A small, acidic, helical protein poses an awkward chemical problem. Its exposed charges and polar groups are already well served by water, so a binder has to replace what it displaces and bury enough nonpolar surface to make the exchange worthwhile. The target here is such a protein, an acyl carrier protein from Nocardiopsis, and the binder is a nanobody (VHH). All structures and binding outcomes below come from computation, and none has been measured.

Target sequence: MSATQDLFFDIFSTVAGVPLEELATDATLDSLDVDSLLLIELTVAVQKRTGVVIEETDMVPEATLGEIVALLDKQLQEA

Starting nanobody: QVQLVESGGGLVQAGGSLRLSCAASGFTISNLAAHWYRQAPGKEREWVAAISGDDDSTHYADSVKGRFTISRDNAKNTVYLQMNSLKPEDTAVYYCNVREVLGLGTVEKYWGQGTQVTVSS

Predicted starting complex, target first:
């Protein structure tokens, strides 16, 4: 489990109230019942805690947590 | 006006320790996301550690977990990287990066000039 995955799963767990052990990289946002309000809260938390801006176009219902982790990892590598 | 200055790098034998400092001036680092990166010769820059904005939770690359500790001292406006059990593969220029949220979708990124860490076998 990558350090970027640890970071994002911790944020996701805190924001969404989903226990860490229930999160998997192949889970989709839709499968975790992420609605538009939760998506905004997640985006804000990621920005505040990491300084990474995630675009709404990357946060579609079919996106997996693993895909979002990869995006975060790429953004952390370069601004 | 705004500046991050890394210090504390040097030459150390494998198994040794160093403490890097990243002192900020011209802005306040409390509650801001801060990161350490490193770049070895001929390699891409690698993310090493983060201290989260707001709650100061810490996160580490797998290659340094258990050996490195990031921390912040708000009174000194400084971020630290304690590096223990150093290995030759830790040899790199280490960079401090601090990110200031100016609004939703807008983040300012500050970089230091880097400090060289060399670990001899």
């Amino acid at each position: 489990m990558s350090a970027t995955q640890d970071l994002f799963f911790d944020i996701f767990s805190t924001v969404a109230g989903v226990p860490l052990e229930e999160l998997a990289t192949d889970a989709t946002l839709d499968s975790l019942d992420v609605d538009s309000l939760l998506l905004i809260e997640l985006t804000v938390a990621v920005q505040k805690r990491t300084g990474v801006v995630i675009e709404e176009t990357d946060m579609v219902p079919e996106a997996t947590l693993g895909e979002i982790v990869a995006l975060l990892d790429k953004q952390l590598q370069e601004a | 006006q705004v500046q991050l200055v890394e210090s504390g790098g040097g030459l150390v034998q494998a198994g040794g320790s160093l403490r890097l400092s990243c002192a900020a001036s011209g802005f306040t680092i409390s509650n801001l996301a801060a990161h350490w990166y490193r770049q070895a010769p001929g390699k891409e820059r690698e993310w090493v550690a983060a201290i989260s904005g707001d709650d100061d939770s810490t996160h580490y690359a797998d290659s340094v977990k258990g050996r490195f500790t990031i921390s912040r001292d708000n009174a000194k406006n400084t971020v630290y990287l304690q590096m223990n059990s150093l290995k030759p593969e830790d040899t790199a220029v280490y960079y401090c990066n601090v990110r200031e949220v100016l609004g939703l979708g807008t983040v300012e990124k500050y970089w230091g000039q880097g400090t060289q860490v060399t670990v001899s076998s």

Numbering runs sequentially along each chain rather than by an antibody scheme. Substitutions are always in the binder, and each variant is built on the running best and compared with it. At first this is the starting nanobody, for which no reliable binding pose is predicted.

## V101Q/L104H

Val101 and Leu104, two aliphatic residues in CDR3, have no assignable target contacts. V101Q/L104H yields a binder predicted to grip the target less firmly than the running best. Both positions become more polar, and the pose stays unresolved. Neither substitution is kept, and their effects cannot be separated.

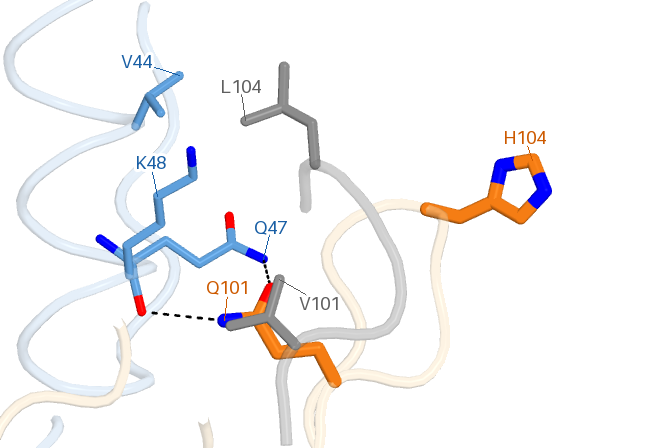
V101Q/L104H with target Val44, Gln47 and Lys48, showing old side chains in gray, new ones in orange and target residues in blue. The close-ups each come from a single predicted structure, whose polar contacts are dashed; the text counts only contacts that most of the models share.

## H35R

His35 lies in CDR1, with no known partner on the target. With H35R, the model suggests a poorer binder than the running best. Arginine adds length and positive charge, which might seem to suit an acidic protein, but no dependable pose emerges. His35 stays.

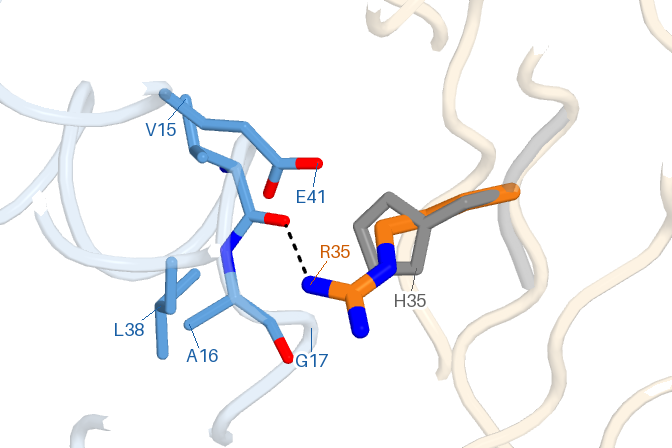
H35R with target Val15, Ala16, Leu38 and Glu41.

## S57Q/R99Y

Neither Ser57 in CDR2 nor Arg99 in CDR3 can be placed against the target. The computed result for S57Q/R99Y is weaker binding. The longer amide and the aromatic ring leave the pose uncertain, so no contacts explain the loss. The pair is dropped.

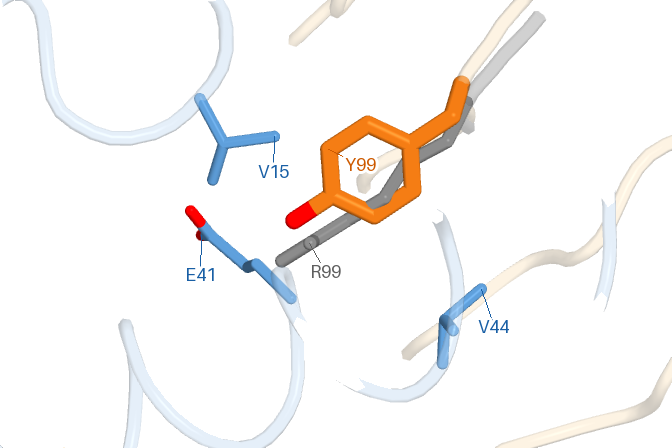
R99Y with target Val15, Glu41 and Val44.

## K109V

Lys109 is a long, positively charged CDR3 residue with no established contact. K109V gives a nanobody expected to hold the target less firmly than the running best. A short hydrophobic side chain here does not settle the binding geometry, and the lysine is retained.

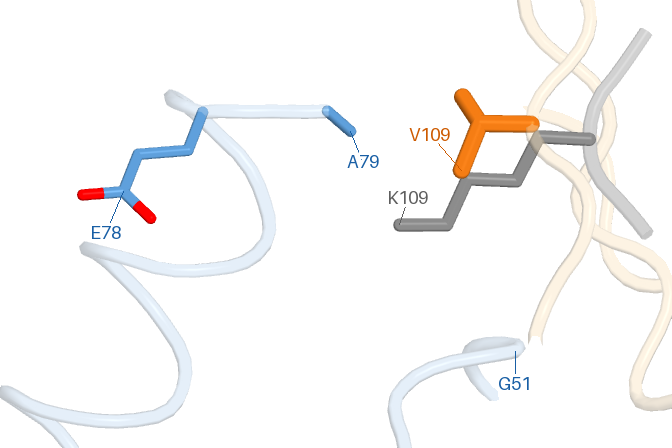
K109V with target Gly51, Glu78 and Ala79.

## S52Q/T106W

Ser52 in CDR2 and Thr106 in CDR3 are small hydroxyl residues without defined partners. S52Q/T106W is likely a poorer binder than the running best, by prediction. Both side chains grow, yet the complex remains ill defined. The loss cannot be pinned on either, and both are discarded.

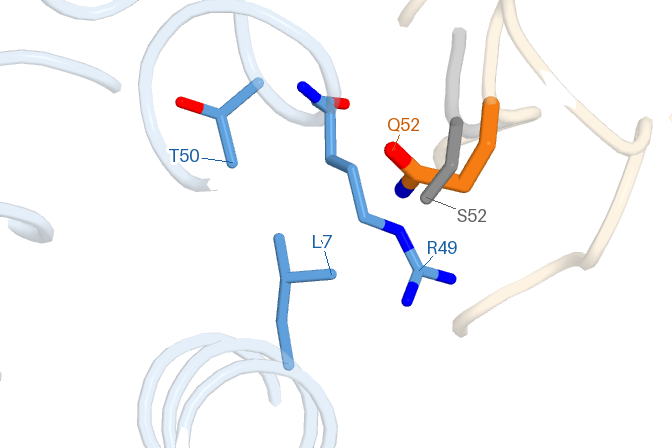
S52Q with target Leu7, Arg49 and Thr50.

## R99H

Arg99 in CDR3, still without an assignable contact, is now changed on its own. Binding computed for R99H is weaker. Histidine is shorter and mostly neutral, but with no trustworthy pose it is unclear whether size or charge matters. Arg99 remains.

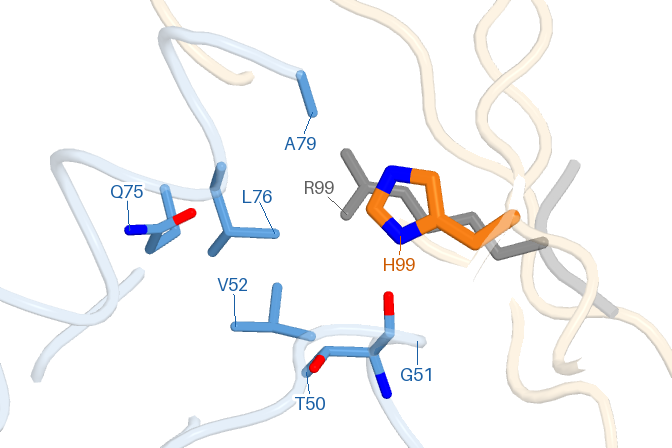
R99H with target Thr50, Gly51, Val52 and Leu76.

## K109W

Lys109 in CDR3, whose surroundings in the complex are unknown, becomes the largest aromatic residue. K109W yields a binder with a looser predicted grip than the running best. The indole offers a broad surface for packing but finds no reliable place on the target, and it is not adopted.

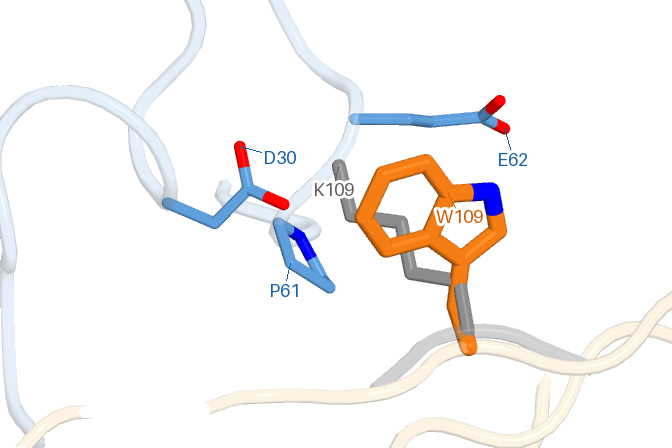
K109W with target Asp30, Pro61 and Glu62.

## R99T

Arg99 in CDR3 has no defined partner, and threonine replaces it with a small, branched, polar group. R99T is modelled as a poorer binder than the running best. As with histidine, there is no firm pose from which to read a cause. The substitution is set aside.

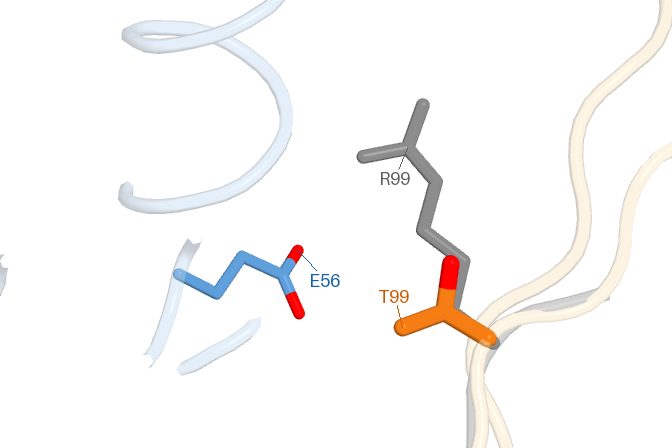
R99T with target Glu56.

## H35T

His35 in CDR1, with no contact yet identified, gives up its ring for a short hydroxyl side chain. The calculation for H35T gives weaker binding, again without a settled pose. Both a longer and a shorter residue have now fared worse here, and the histidine is kept.

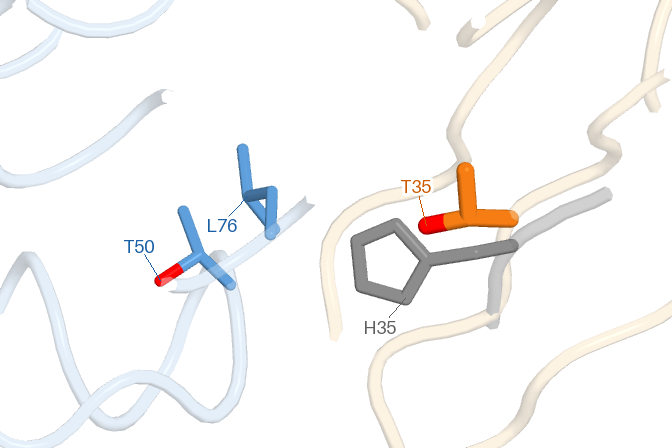
H35T with target Thr50 and Leu76.

## S52F

Ser52 in CDR2 has no assignable target contact. S52F produces a binder predicted to grip the target more firmly than the running best. A credible pose now appears, with Phe52 lying against target Leu7 and Thr50. These residues are far apart in sequence but meet on the helical surface. The ring probably covers a nonpolar patch between them that serine is too small and polar to use. S52F becomes the running best.

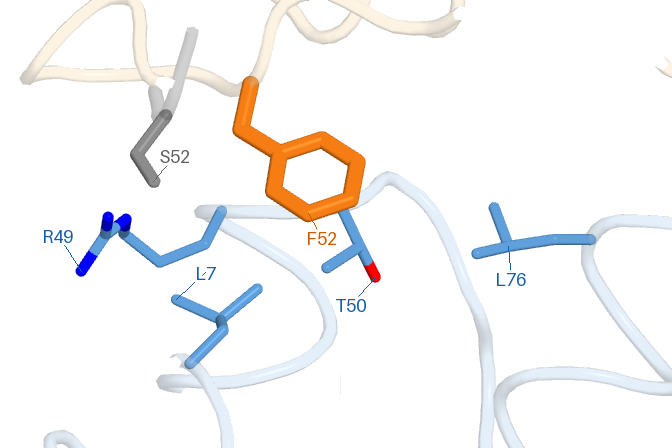
S52F with target Leu7, Arg49, Thr50 and Leu76.

## D54E/D55Q

In CDR2, Asp54 grazes target Lys48 and Arg49, while Asp55 forms a salt bridge with Arg49. D54E/D55Q is predicted to be a far poorer binder than the running best. The pose is no longer reliable. Glutamine cannot supply the negative charge of Asp55, a plausible cause, although the extra length of Glu54 may also contribute. Both aspartates stay.

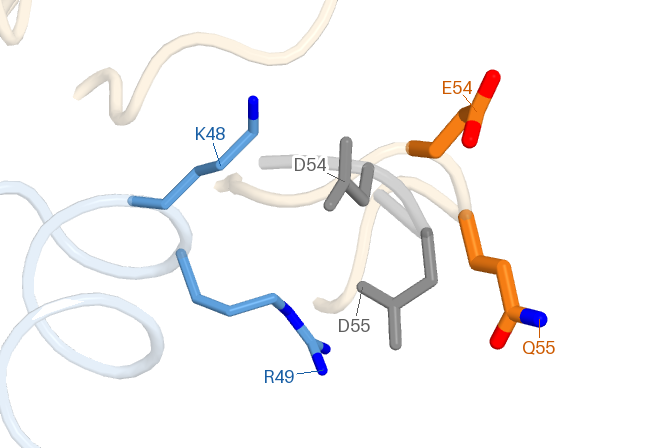
D54E/D55Q with target Lys48 and Arg49.

## R99H/V101P

In CDR3, Arg99 rests on target Gly51 and hydrogen bonds to its backbone, and Val101 packs against target Gln47. Computed binding for R99H/V101P is much weaker, and the defined pose is lost. Histidine may fit poorly where arginine lay, and proline removes a backbone NH and could distort the loop. Either could be responsible, and neither is carried forward.

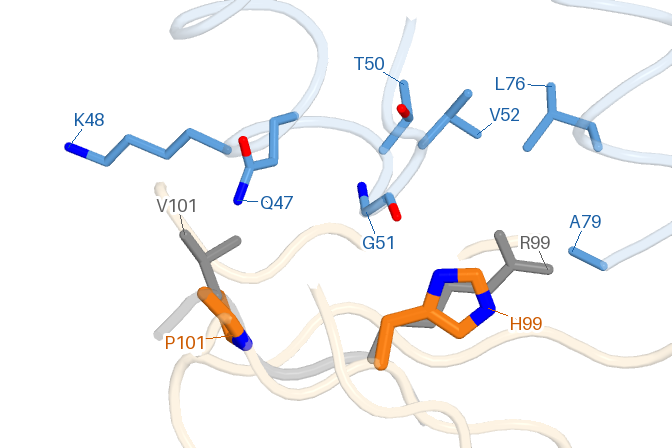
R99H/V101P with target Gln47, Lys48, Thr50 and Gly51.

## H59S/R99V

His59 in CDR2 only brushes target Ala3, while Arg99 in CDR3 has its packing and backbone hydrogen bond with target Gly51. H59S/R99V yields a binder expected to grip the target far more firmly than the running best.

Ser59 touches and hydrogen bonds to target Asp10, and Val99 packs against target Thr50 and Gly51. The pose also shifts. The binder's Ala33 moves its packing from target Thr50 to Arg49, and the backbone hydrogen bond made by the binder's His35 moves the same way. Binder Tyr37 loses its bond to the backbone of target Leu76, and binder Glu44 comes near the like charge of target Asp73.

The two smaller side chains may let the nanobody seat itself better, with a hydroxyl suited to the aspartate and a compact nonpolar group suited to the threonine and glycine. Neither substitution is tested alone, so the credit is shared. The pair joins S52F in the running best.

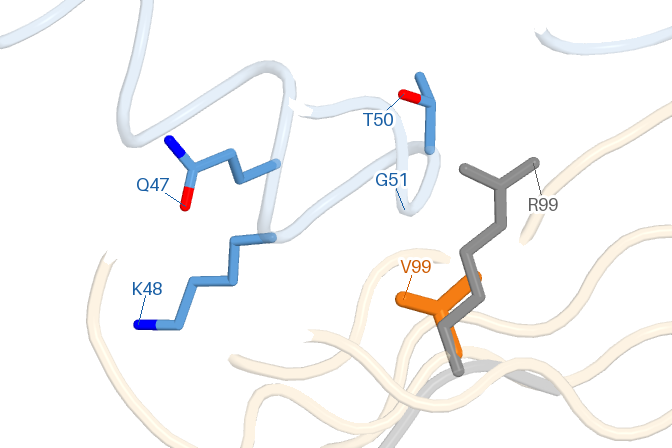
R99V with target Gln47, Lys48, Thr50 and Gly51.

## F52L

In the shifted pose, Phe52 of CDR2 packs against target Leu7 and Arg49. The prediction for F52L is a much poorer binder than the running best, with no dependable pose. Leucine is hydrophobic too, so that property alone appears insufficient. A flat ring can probably cover Leu7 and lie along the arginine side chain in a way that a smaller, branched group cannot. Phe52 is retained.

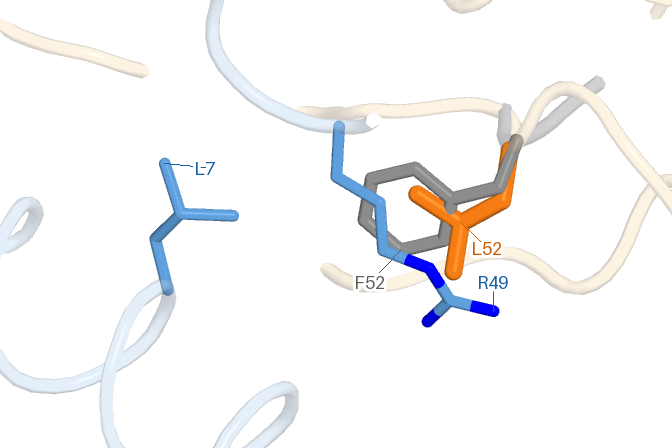
F52L with target Leu7 and Arg49.

## V107T

Val107 in CDR3 sits against target Gln47 and Gly51. Binding is computed to be weaker with V107T. Threonine has nearly the same shape, keeps both contacts and even adds a hydrogen bond to the Gly51 backbone, so the contacts alone do not explain the loss. One possibility is that the new bond fails to repay the cost of taking a hydroxyl out of water. Val107 stays.

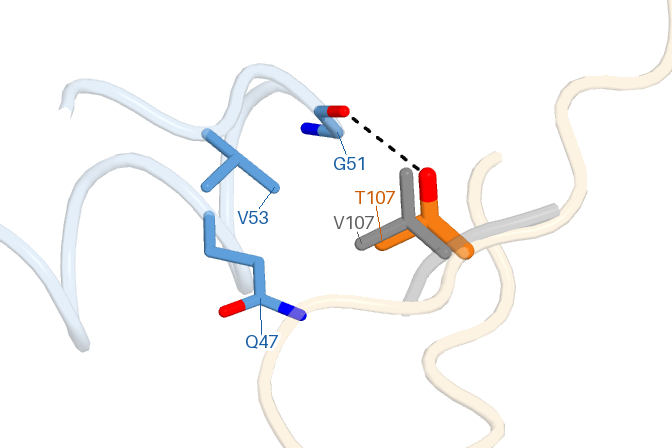
V107T with target Gln47, Gly51 and Val53.

## F52L/V107T

This variant changes both Phe52, which lies on target Leu7 and Arg49, and Val107, which lies on target Gln47 and Gly51. F52L/V107T gives a binder whose modelled grip is far looser than that of the running best. The pose becomes unreliable, as it does with F52L alone. Loss of the ring is probably enough to account for this, and Thr107 does not rescue it. The pair is rejected.

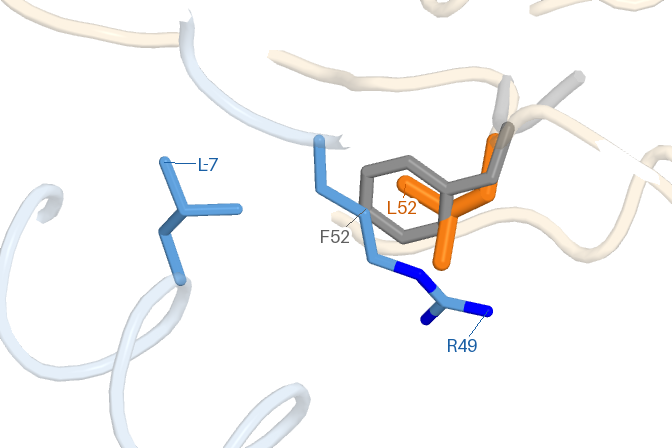
F52L with target Leu7 and Arg49.

## L104F

Leu104 in CDR3 makes only glancing contact with target Gln47. L104F is predicted to be roughly on par with the running best. Phe104 has no persistent contact with the target, which suggests that this position faces mostly solvent and gives a ring nothing to cover. The running best keeps Leu104.

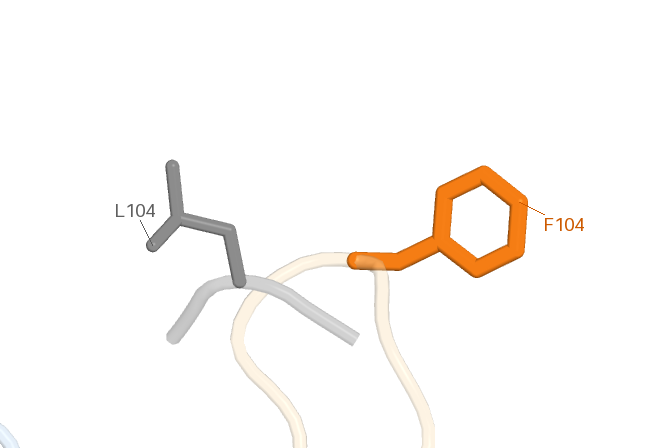
L104F, with no target residue close enough to be drawn.

## K109Y

Lys109 in CDR3 now packs against target Gly51. The computed result for K109Y is much tighter binding. Tyr109 packs against target Thr50, Gly51 and Ala79 and hydrogen bonds to the backbone of Thr50, Gly51 and Val52. Meanwhile, binder Val99 loses its contact with target Gly51, and binder Val101 loses one with target Lys48.

A target helix gives way to a loop here, and such turns often leave backbone groups exposed. Tyrosine probably suits the spot because it combines a flat packing surface with hydrogen bonding. Valine and tryptophan fared worse than lysine at this position, but in the starting nanobody, which had no settled pose, so they are not a direct comparison. K109Y is carried forward.

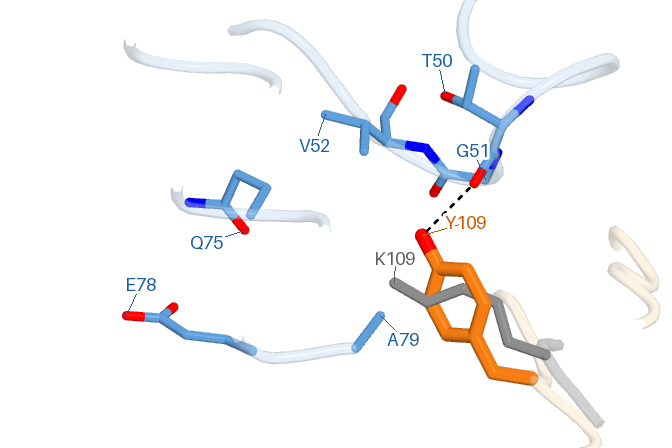
K109Y with target Thr50, Gly51, Val52 and Ala79.

## What the target wants

The best design overall is S52F/H59S/R99V/K109Y. It has a confidently modelled interface and is predicted to bind far better than the starting nanobody.

Final sequence: QVQLVESGGGLVQAGGSLRLSCAASGFTISNLAAHWYRQAPGKEREWVAAIFGDDDSTSYADSVKGRFTISRDNAKNTVYLQMNSLKPEDTAVYYCNVVEVLGLGTVEYYWGQGTQVTVSS

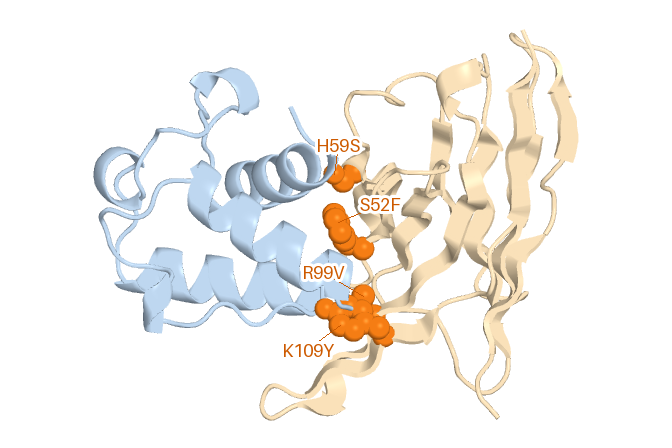
The whole final complex, with the target in pale blue, the binder in pale orange and the side chains that differ from the start as orange spheres.

The predictions favor a binder centered on the target's helix end and loop from Gln47 to Val52, together with the neighboring Leu7. The clearest preferences are an aromatic ring at binder position 52, against target Leu7 and Arg49, and tyrosine at 109, against the exposed loop backbone. Target Arg49 is also met by salt bridges from binder Asp54 and Asp55, packing from Ala33 and a hydrogen bond from His35 to its backbone. Compact nonpolar side chains suit the CDR3 face, where Val99, Val101 and Val107 cover target Thr50, Gln47 and Gly51, respectively. Ser59 supplies a small hydrogen bonding partner for target Asp10, though its benefit is seen only together with Val99.

The framework completes the modelled interface. Binder Trp47 packs against target Ala3, Asp6 and Leu7, with Glu46 and Ala61 also on Ala3. Binder Arg45 hydrogen bonds to the backbone of target Leu76 and Gln77, and Trp111 rests on target Ala79. Binder Glu44 and Asp62 sit near the like charges of target Asp73 and Asp6, and changes to them are untested.

The predictions argue against leucine at 52, threonine at 107, and the paired substitutions D54E/D55Q and R99H/V101P. They show no gain from a ring at 104. Added bulk is favored where there is target surface to cover, and an added hydrogen bond is no guarantee of tighter predicted binding.